# Editing a minibinder against a GAD-related domain-containing protein

Target, a GAD-related domain-containing protein (or one domain of it) from Alphaproteobacteria: MNDEIGVDFSGMNLQDYGPTDRSHPFDDILDVLGPMDFVEPVSQSEAERYRGRLPDGLLDFWVKNGRGALLQGYAWLCDPELLRPVLEAVFEGDPEYSADEFDCYIYAYDGRIQAWSAKNQACEIDLTAFDNATVDVHGPEPLPDVQFGTMTPDFFVAHYLRNRGYNLARDMDEEYTDYHLFTSASNRLGRLEPGEIFGFFPSRQMGGEGYPEDMRKVKIVEHLLFHAQLDRATLIGWEPIPDGGGLRRPVPIRKVGQQGE

Starting minibinder, 84 residues: PGEMFELLLALIKIVIKYLEGVPDVAQKFADLLDDLENNPDDYNPLETLKKLSRLSKVVAEDVPDPQKSQDGQYMVDEVKNLVF

Predicted starting complex, target first:
Amino acid sequence: MNDEIGVDFSGMNLQDYGPTDRSHPFDDILDVLGPMDFVEPVSQSEAERYRGRLPDGLLDFWVKNGRGALLQGYAWLCDPELLRPVLEAVFEGDPEYSADEFDCYIYAYDGRIQAWSAKNQACEIDLTAFDNATVDVHGPEPLPDVQFGTMTPDFFVAHYLRNRGYNLARDMDEEYTDYHLFTSASNRLGRLEPGEIFGFFPSRQMGGEGYPEDMRKVKIVEHLLFHAQLDRATLIGWEPIPDGGGLRRPVPIRKVGQQGE
Amino acid sequence: PGEMFELLLALIKIVIKYLEGVPDVAQKFADLLDDLENNPDDYNPLETLKKLSRLSKVVAEDVPDPQKSQDGQYMVDEVKNLVF
């Protein structure tokens, strides 16, 4: 165990993460992001339970490397069963999406989660955002556009993992960014451990300012279940921008879990 | 380089085309494109993202049509999400 109680990125080049290799998109993830902490080994038989649900490359990554904390706890590759109760609360009663089609494979230091569905592709859930929780589902339509090429599931997930370093570092010169929130909270409270996140008190949904001083260590499942029960998330969809060459804009659709049509 | 750099260049060209009716703004994206194309060995993703963020503010401030301004900003956001 290191004597430091916080996080230290001084020995890392967070600004140069290089491109994702579409032929072997998972091969250098840990070279780019550094080794994981709190590694949980994953057997082939455990990984096979998710065959056809999660991208093959992610399952192979699990068997080779395990699951654990990336970037000293900024992001966490997790057992999808950890957050199953949260998905069940979020999608309860929804006429279009079933919680059991999604697997949460990674969560961030502040409780944002990324799930995957073979039917609906990426799903980002942010239950602790300012004002209103959101659920952002990318499918069922594939990302349209022959100009961009169609992203494979392996490429999308590997690229997402690789980008955690970039997302941590972006705007690091500015206050109240992920860099400042995560490093300030970690240095004040100690590093996150498995199943922990930094939650805001008062919550940003209830008018909190989102300062690093407002953050506390909380257990992710309990914290996110509390937020999922407070307010229904807004479902975010994506539509092509007219004359936008296939680039898209986010649109609010409805509340998740409301009113079957 | 690789596929992500080439994708970035292609997406910037799409933004330039979209903004052709506002030539002063389109030129700022064209200047970024020219710098990237002419200096690929100097490519720095974080610096490029910062430039895109500044250009998104230029779109917000200098594109007169409110819908085109908002959609232009979303296009820059999608470029950032697809590449970075």
């Amino acid at each position: 165990m290191n004597d430091e109680i916080g996080v230290d990125f001084s020995g890392m080049n967070l600004q140069d993460y290089g491109p994702t290799d579409r032929s072997h998109p998972f091969d250098d993830i840990l070279d780019v992001l550094g080794p994981m902490d709190f590694v949980e080994p994953v057997s082939q038989s455990e990984a096979e339970r998710y065959r056809g649900r999660l991208p093959d490359g992610l399952l192979d990554f699990w068997v080779k490397n395990g699951r654990g904390a990336l970037l000293q706890g900024y992001a966490w590759l997790c057992d999808p069963e950890l957050l199953r109760p949260v998905l069940e609360a979020v999608f309860e009663g929804d006429p279009e999406y079933s919680a059991d089609e999604f697997d949460c494979y990674i969560y961030a230091y502040d409780g944002r989660i990324q799930a995957w569905s073979a039917k609906n592709q990426a799903c980002e859930i942010d239950l602790t955002a300012f004002d209103n929780a959101t659920v952002d589902v990318h499918g069922p339509e594939p990302l349209p556009d022959v100009q961009f090429g169609t992203m494979t599931p392996d490429f999308f997930v590997a690229h997402y993992l690789r980008n955690r370093g970039y997302n941590l570092a972006r705007d690091m010169d500015e206050e109240y960014t992920d860099y400042h929130l995560f490093t300030s909270a970690s240095n004040r409270l100690g590093r996150l451990e498995p199943g922990e996140i930094f939650g805001f008190f008062p919550s940003r949904q209830m008018g909190g300012e989102g300062y690093p001083e407002d953050m506390r260590k909380v257990k992710i499942v309990e914290h996110l279940l509390f937020h999922a029960q407070l307010d229904r998330a807004t479902l975010i969809g994506w539509e092509p921008i007219p004359d936008g060459g296939g680039l898209r804009r986010p649109v609010p659709i409805r509340k998740v879990g409301q009113q079957g049509e | 380089p690789g596929e992500m750099f080439e994708l970035l260049l292609a997406l910037i060209k799409i933004v330039i085309k979209y903004l052709e009716g506002v030539p002063d703004v389109a030129q700022k994206f064209a200047d970024l494109l020219d710098d990237l194309e002419n200096n690929p060995d100097d490519y720095n993703p974080l610096e490029t993202l910062k430039k895109l963020s500044r250009l998104s503010k230029v779109v917000a401030e200098d594109v007169p049509d409110p819908q085109k301004s908002q959609d232009g900003q979303y296009m820059v956001d999608e470029v950032k999400n697809l590449v970075f």

The site on the target included a nonpolar patch around Phe148 and Phe155, a helical stretch running through His159, Arg170 and Asp173, and a loop and strand from Ile241 to Pro250. The binder's first, third and fourth helices lay against it. All structures and outcomes here were computed, not measured. Each design was compared with the parent sequence, the best one up to that point.

## 1. Pro1 and Met75

This design had isoleucine in place of Pro1, which had no steady target contact, and valine in place of Met75, which lay against the target's Ile241, Gly244 and Leu247. The pair was predicted to hurt binding greatly, and the model could not place the binder reliably. Valine may have been too short to reach the target loop, but the two edits could not be separated.

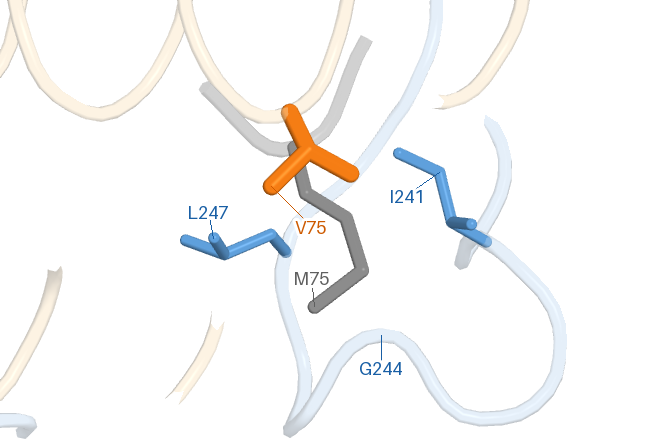
Valine (orange) in place of Met75 (gray), with target residues Ile241, Gly244 and Leu247 in blue. These views use one predicted model apiece and draw its polar contacts as dashes; the text goes by what most predictions agree on, which may be fewer bonds.

## 2. Tyr18

Isoleucine went in place of Tyr18, a first-helix residue resting on the target's Ile241 and Asp243. The predicted outcome was a large loss of affinity, with no dependable binding mode. A shorter, branched side chain probably could not cover this loop as the flat ring had.

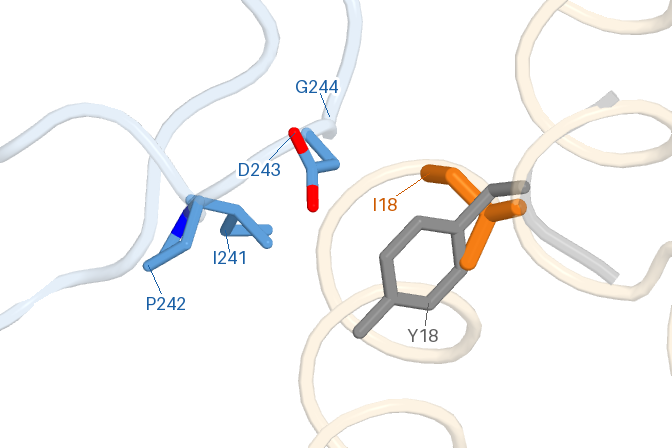
Isoleucine in place of Tyr18, overlaid on the parent's pose near target residues Ile241 and Asp243.

## 3. Leu49

The edit was phenylalanine in place of Leu49, which met the target's Arg170 from the third helix. The variant was predicted to bind more strongly, and it became the parent sequence. Phe49 kept the same partner, and its ring may have offered arginine a broader face for stacking or a cation–π interaction.

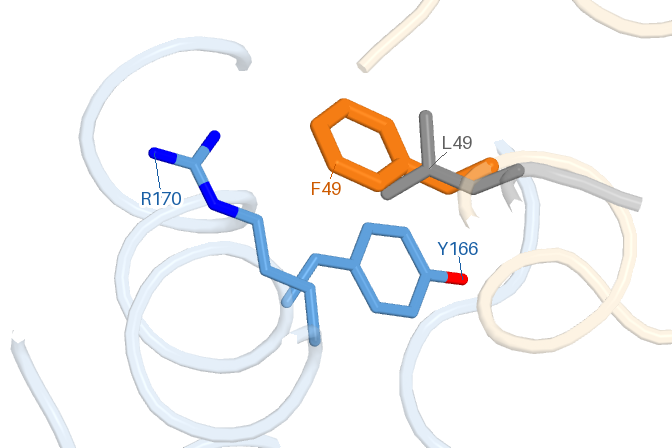
Phenylalanine in place of Leu49, with target residues Tyr166 and Arg170.

## 4. Glu78 and Phe84

Alanine went in place of Glu78, and leucine in place of Phe84. Glu78 had hydrogen-bonded to the target's His138 and the Arg248 backbone, formed a salt bridge with Arg248, and touched Trp238 and Leu247. The Phe84 backbone had hydrogen-bonded to the target's Asn163. The prediction was sharply reduced binding, and the binder's position became uncertain. Losing the glutamate's polar network was a plausible cause, though Leu84 may have contributed.

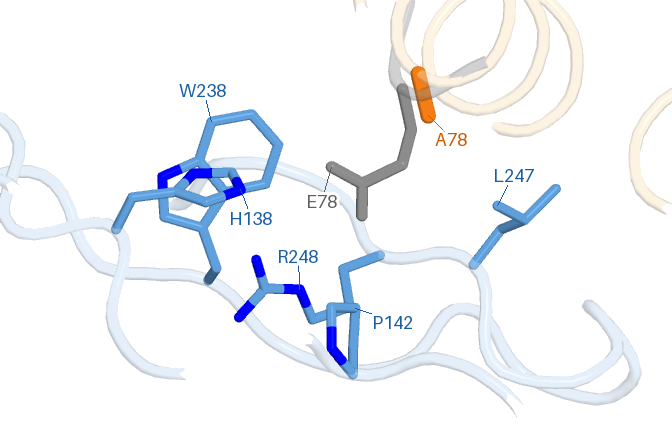
Alanine in place of Glu78, overlaid on the parent's pose near target residues His138, Trp238, Leu247 and Arg248.

## 5. Glu20

Lysine went in place of Glu20, a loop residue with no lasting target contact. Against the parent sequence, the design lost heavily on predicted binding. No reliable complex emerged, and the contacts did not explain why.

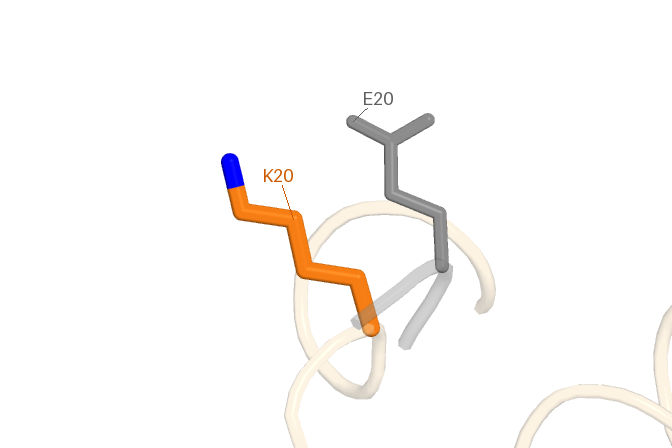
Lysine in place of Glu20, with no target residue close enough to draw.

## 6. Tyr18

This design had glutamate in place of Tyr18, the ring lying on the target's Ile241 and Asp243. Predicted affinity was greatly reduced, and the model settled on no clear arrangement. Glutamate might have been repelled by Asp243, but uncharged isoleucine had also fared badly, pointing to loss of the tyrosine itself.

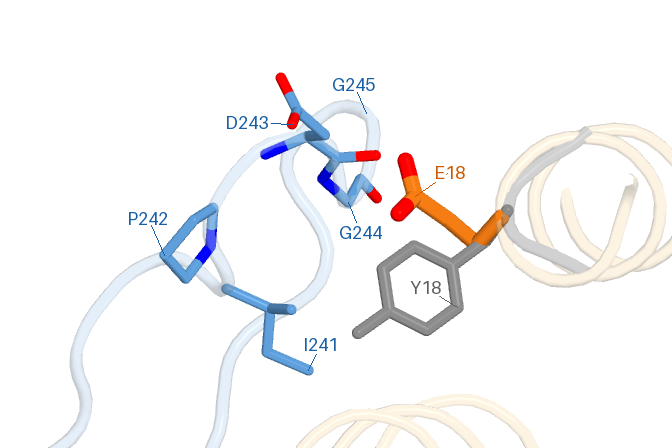
Glutamate in place of Tyr18, overlaid on the parent's pose near target residues Ile241 and Asp243.

## 7. Glu78

Tyrosine went in place of Glu78, the fourth-helix acid bonded to the target's His138 and Arg248. The edit was predicted to hurt binding. Tyr78 lay against the target's Pro144, Leu247 and Arg248, but the hydrogen bonds and salt bridge were gone. Together with the alanine design, this suggested that the pocket needed the carboxylate.

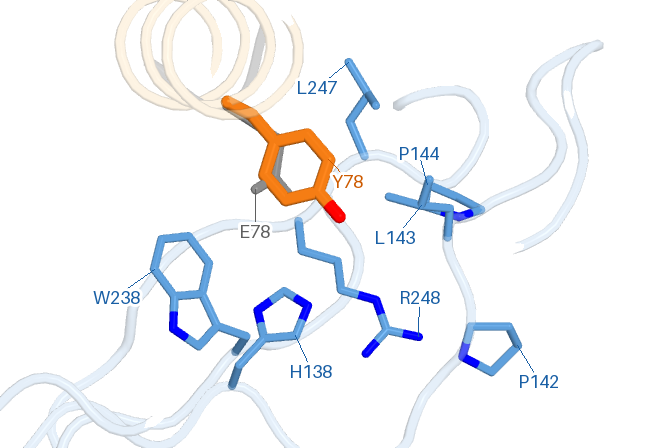
Tyrosine in place of Glu78, with target residues His138, Pro144, Leu247 and Arg248.

## 8. Leu7

The edit was proline in place of Leu7, which sat against the target's Phe148. The predicted outcome was a large loss of affinity. Pro7 still touched Phe148, and Leu11 joined it, but the binder shifted. Its Met4, Glu6 and Ile14 lost the target's Phe155, Phe148 and Leu247, respectively. Proline lacks the backbone NH needed for helical hydrogen bonding and probably distorted the first helix.

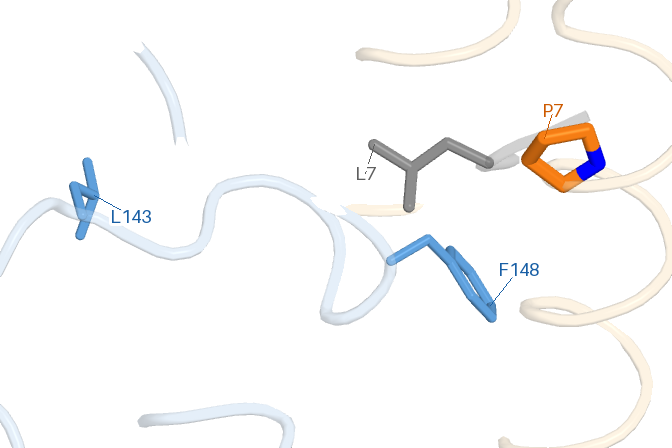
Proline in place of Leu7, with target residues Leu143 and Phe148.

## 9. Met75

Tryptophan went in place of Met75, the fourth-helix residue nestled against the target's Ile241, Gly244 and Leu247. The variant was expected to bind far less strongly, and its placement was unreliable. The rigid indole may have been too bulky for a space that suited a slender, flexible chain.

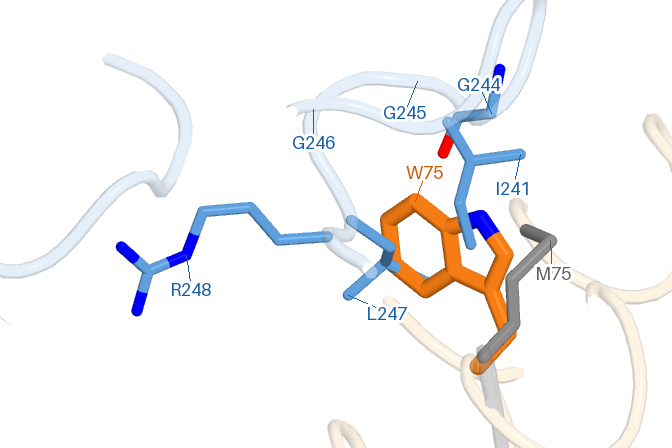
Tryptophan in place of Met75, overlaid on the parent's pose near target residues Ile241, Gly244 and Leu247.

## 10. Ser53 and Leu82

This design had aspartate in place of Ser53, which had no steady target contact, and tyrosine in place of Leu82, which touched the target's Leu143. The prediction was enhanced binding, and both edits entered the parent sequence.

Asp53 formed a salt bridge with the target's Arg170. Tyr82 kept Leu143 and reached the target's Met151 and Leu247, while its backbone hydrogen-bonded to His159. The charge pair, the wider packing or both could have been responsible. The binder's Lys80 also came close to the like-charged Arg170.

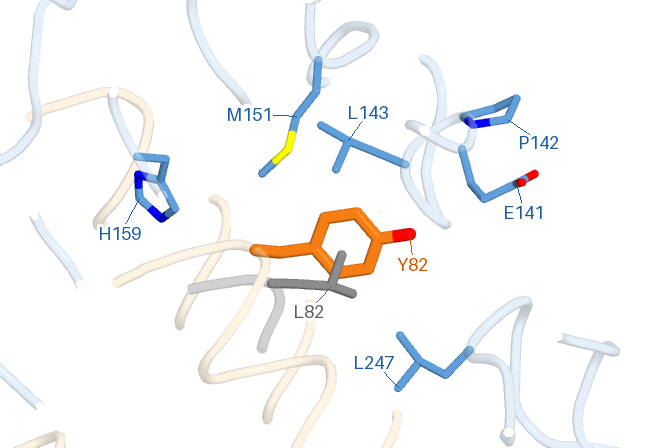
Tyrosine in place of Leu82, with target residues Leu143, Met151, His159 and Leu247.

## 11. Glu6

Methionine went in place of Glu6, which only grazed the target's Phe148. The design roughly tied with the parent sequence on predicted binding and was not kept. Met6 made equally little contact, so it was probably too peripheral for its nonpolar character to matter.

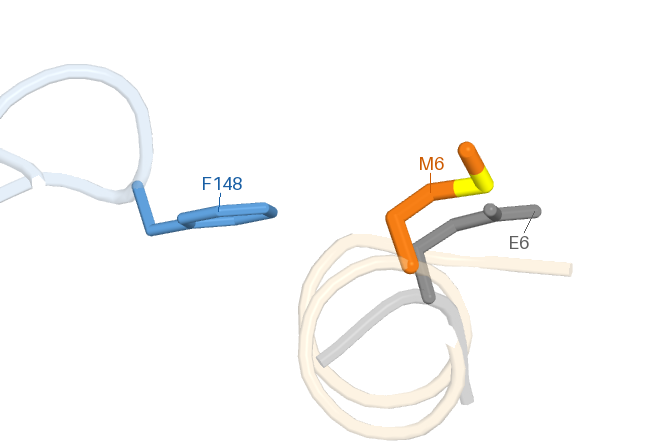
Methionine in place of Glu6, with target residue Phe148.

## 12. Lys80

The edit was methionine in place of Lys80, whose positive charge lay near the target's Arg170. Predicted affinity improved, and this became the parent sequence. Met80 merely brushed the target's Asn163 and Arg170, while the binder's Phe49 gained contact with Asn167. Relief of charge repulsion seemed a likelier reason than packing by methionine itself.

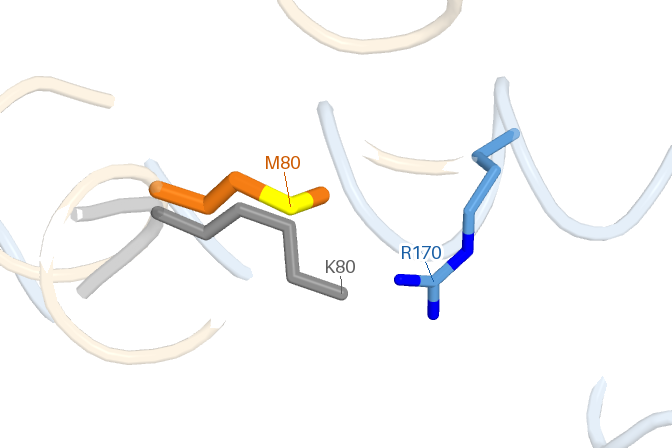
Methionine in place of Lys80, with target residue Arg170.

## 13. Leu46

Aspartate went in place of Leu46, which packed from the third helix against the target's Gln15, Tyr166 and Ala169. The edit was predicted to hurt binding severely. Asp46 hydrogen-bonded to the target's Gly18 backbone but sat near its negatively charged Asp16. The third helix picked up other new partners, while the binder's Glu3 lost the target's Arg22, and Met4 lost Pro19 and Phe155. A charge at this packing position probably unsettled the wider interface.

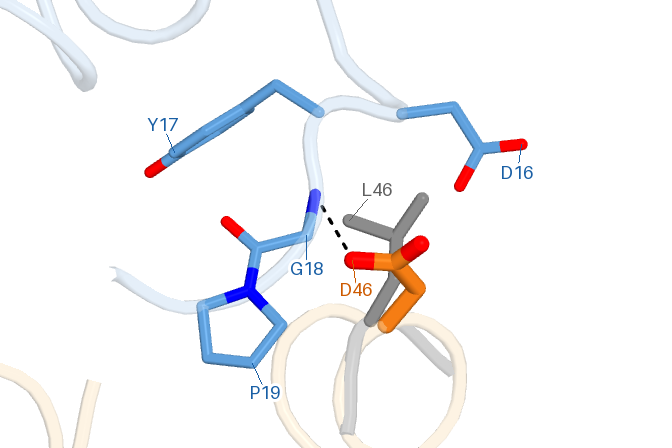
Aspartate in place of Leu46, with the parent overlaid on the new pose near target residues Asp16 and Gly18.

## 14. Asp71

Glycine went in place of Asp71, which touched the target's Ile241 and formed a salt bridge with its Arg249. The predicted outcome was a loss of affinity. Gly71 hardly reached Ile241, and the binder's Ala10 lost the target's Val146. The missing salt bridge was a likely cause, and glycine may also have loosened the fourth helix.

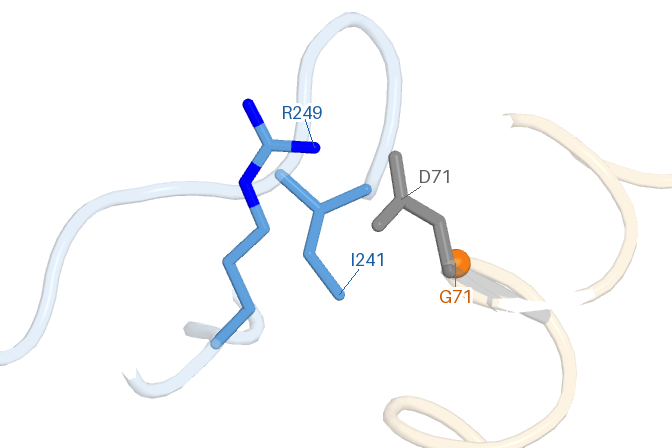
Glycine in place of Asp71, with target residues Ile241 and Arg249.

## 15. Met4 and Lys50

This design had valine in place of Met4, which touched the target's Pro19, Phe148 and Phe155, and arginine in place of Lys50, which formed a salt bridge with the target's Asp173. The variant was predicted to bind less strongly. Val4 no longer reached Phe148, and Arg50 traded the salt bridge for a hydrogen bond to the target's Ala169 backbone. The binder's Phe49 also lost Asn167, and contacts gained elsewhere apparently did not compensate. Either edit could have been responsible.

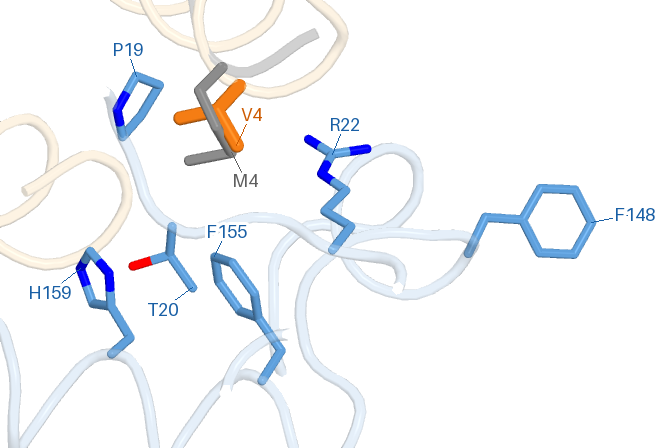
Valine in place of Met4, with target residues Pro19, Phe148 and Phe155.

## 16. Leu7

Arginine went in place of Leu7, the first-helix residue against the target's Phe148. The prediction was essentially unchanged binding, and the parent sequence was retained. Arg7 kept Phe148 and added a salt bridge to the target's Asp145, while the binder's Ala10 lost Val146. These changes may have balanced out. Unlike proline, arginine suits a helix, and its long chain can pack against a ring.

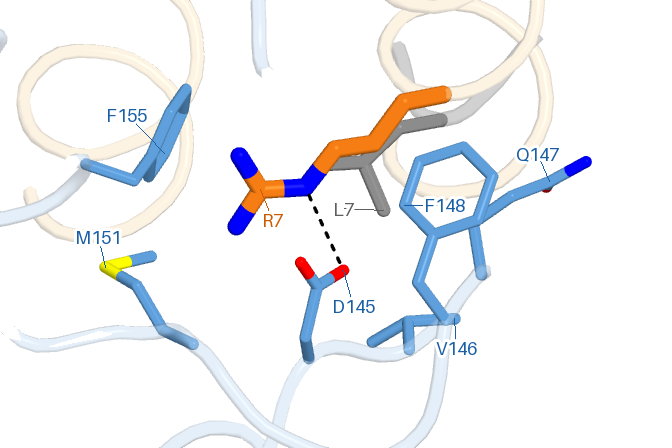
Arginine in place of Leu7, with target residues Asp145, Val146 and Phe148.

## 17. Met75

The edit was isoleucine in place of Met75, which touched the target's Ile241, Gly244 and Leu247. Against the parent sequence, the design lost on predicted binding. Ile75 kept Ile241 and Leu247 but missed Gly244, and the binder's Glu6 gained contact with Phe148. With the valine and tryptophan designs, this suggested that methionine's length and unbranched shape mattered beyond hydrophobicity alone.

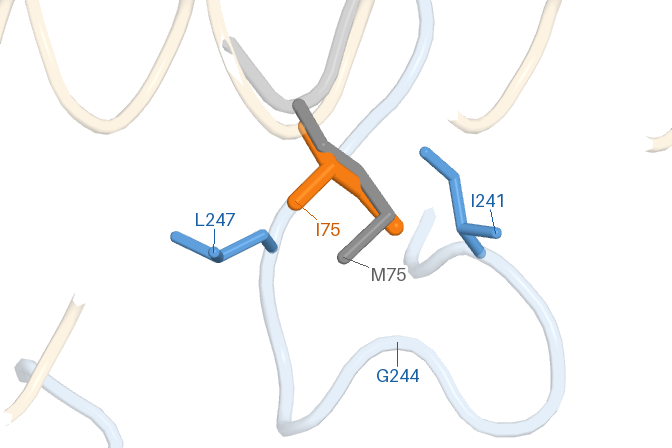
Isoleucine in place of Met75, with target residues Ile241, Gly244 and Leu247.

## What the target wants from a binder

Design 12 was the best overall, with a confidently modelled interface and much better predicted binding than the start. It carried Phe49, Asp53, Met80 and Tyr82.

Final sequence: PGEMFELLLALIKIVIKYLEGVPDVAQKFADLLDDLENNPDDYNPLETFKKLDRLSKVVAEDVPDPQKSQDGQYMVDEVMNYVF

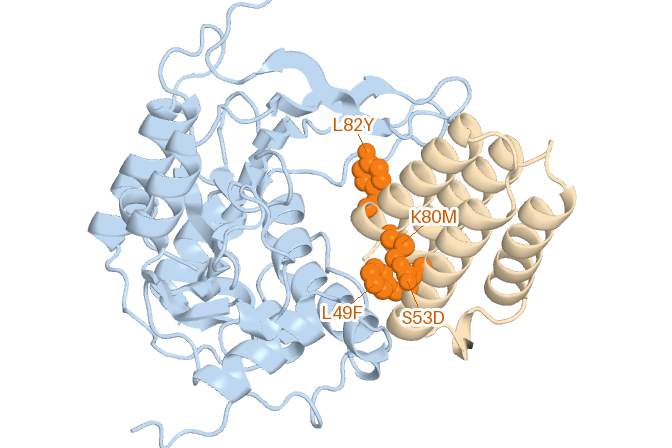
The final complex, with the target in pale blue, the binder in pale orange and side chains that differ from the start as orange spheres.

Along the target's Ile241–Pro250 stretch, the predictions favored the original binder residues: tyrosine at 18, slender methionine at 75, and acids at 71 and 78 to pair with the target's Arg249 and Arg248.

Around the target's Arg170, they favored an aromatic ring at binder position 49 and a neutral side chain at 80, with nonpolar Leu46 packed nearby. Asp53 and Tyr82 were favored as a pair, as was keeping Met4 and Lys50. Beside the target's Phe148, binder position 7 accepted leucine or arginine, and position 6 accepted glutamate or methionine.

The predictions argued against proline at 7, glycine at 71, aspartate at 46, branched or bulky residues at 75, and a positive charge beside the target's Arg170. They also disfavored lysine at 20, even though the original glutamate made no steady contact with the target.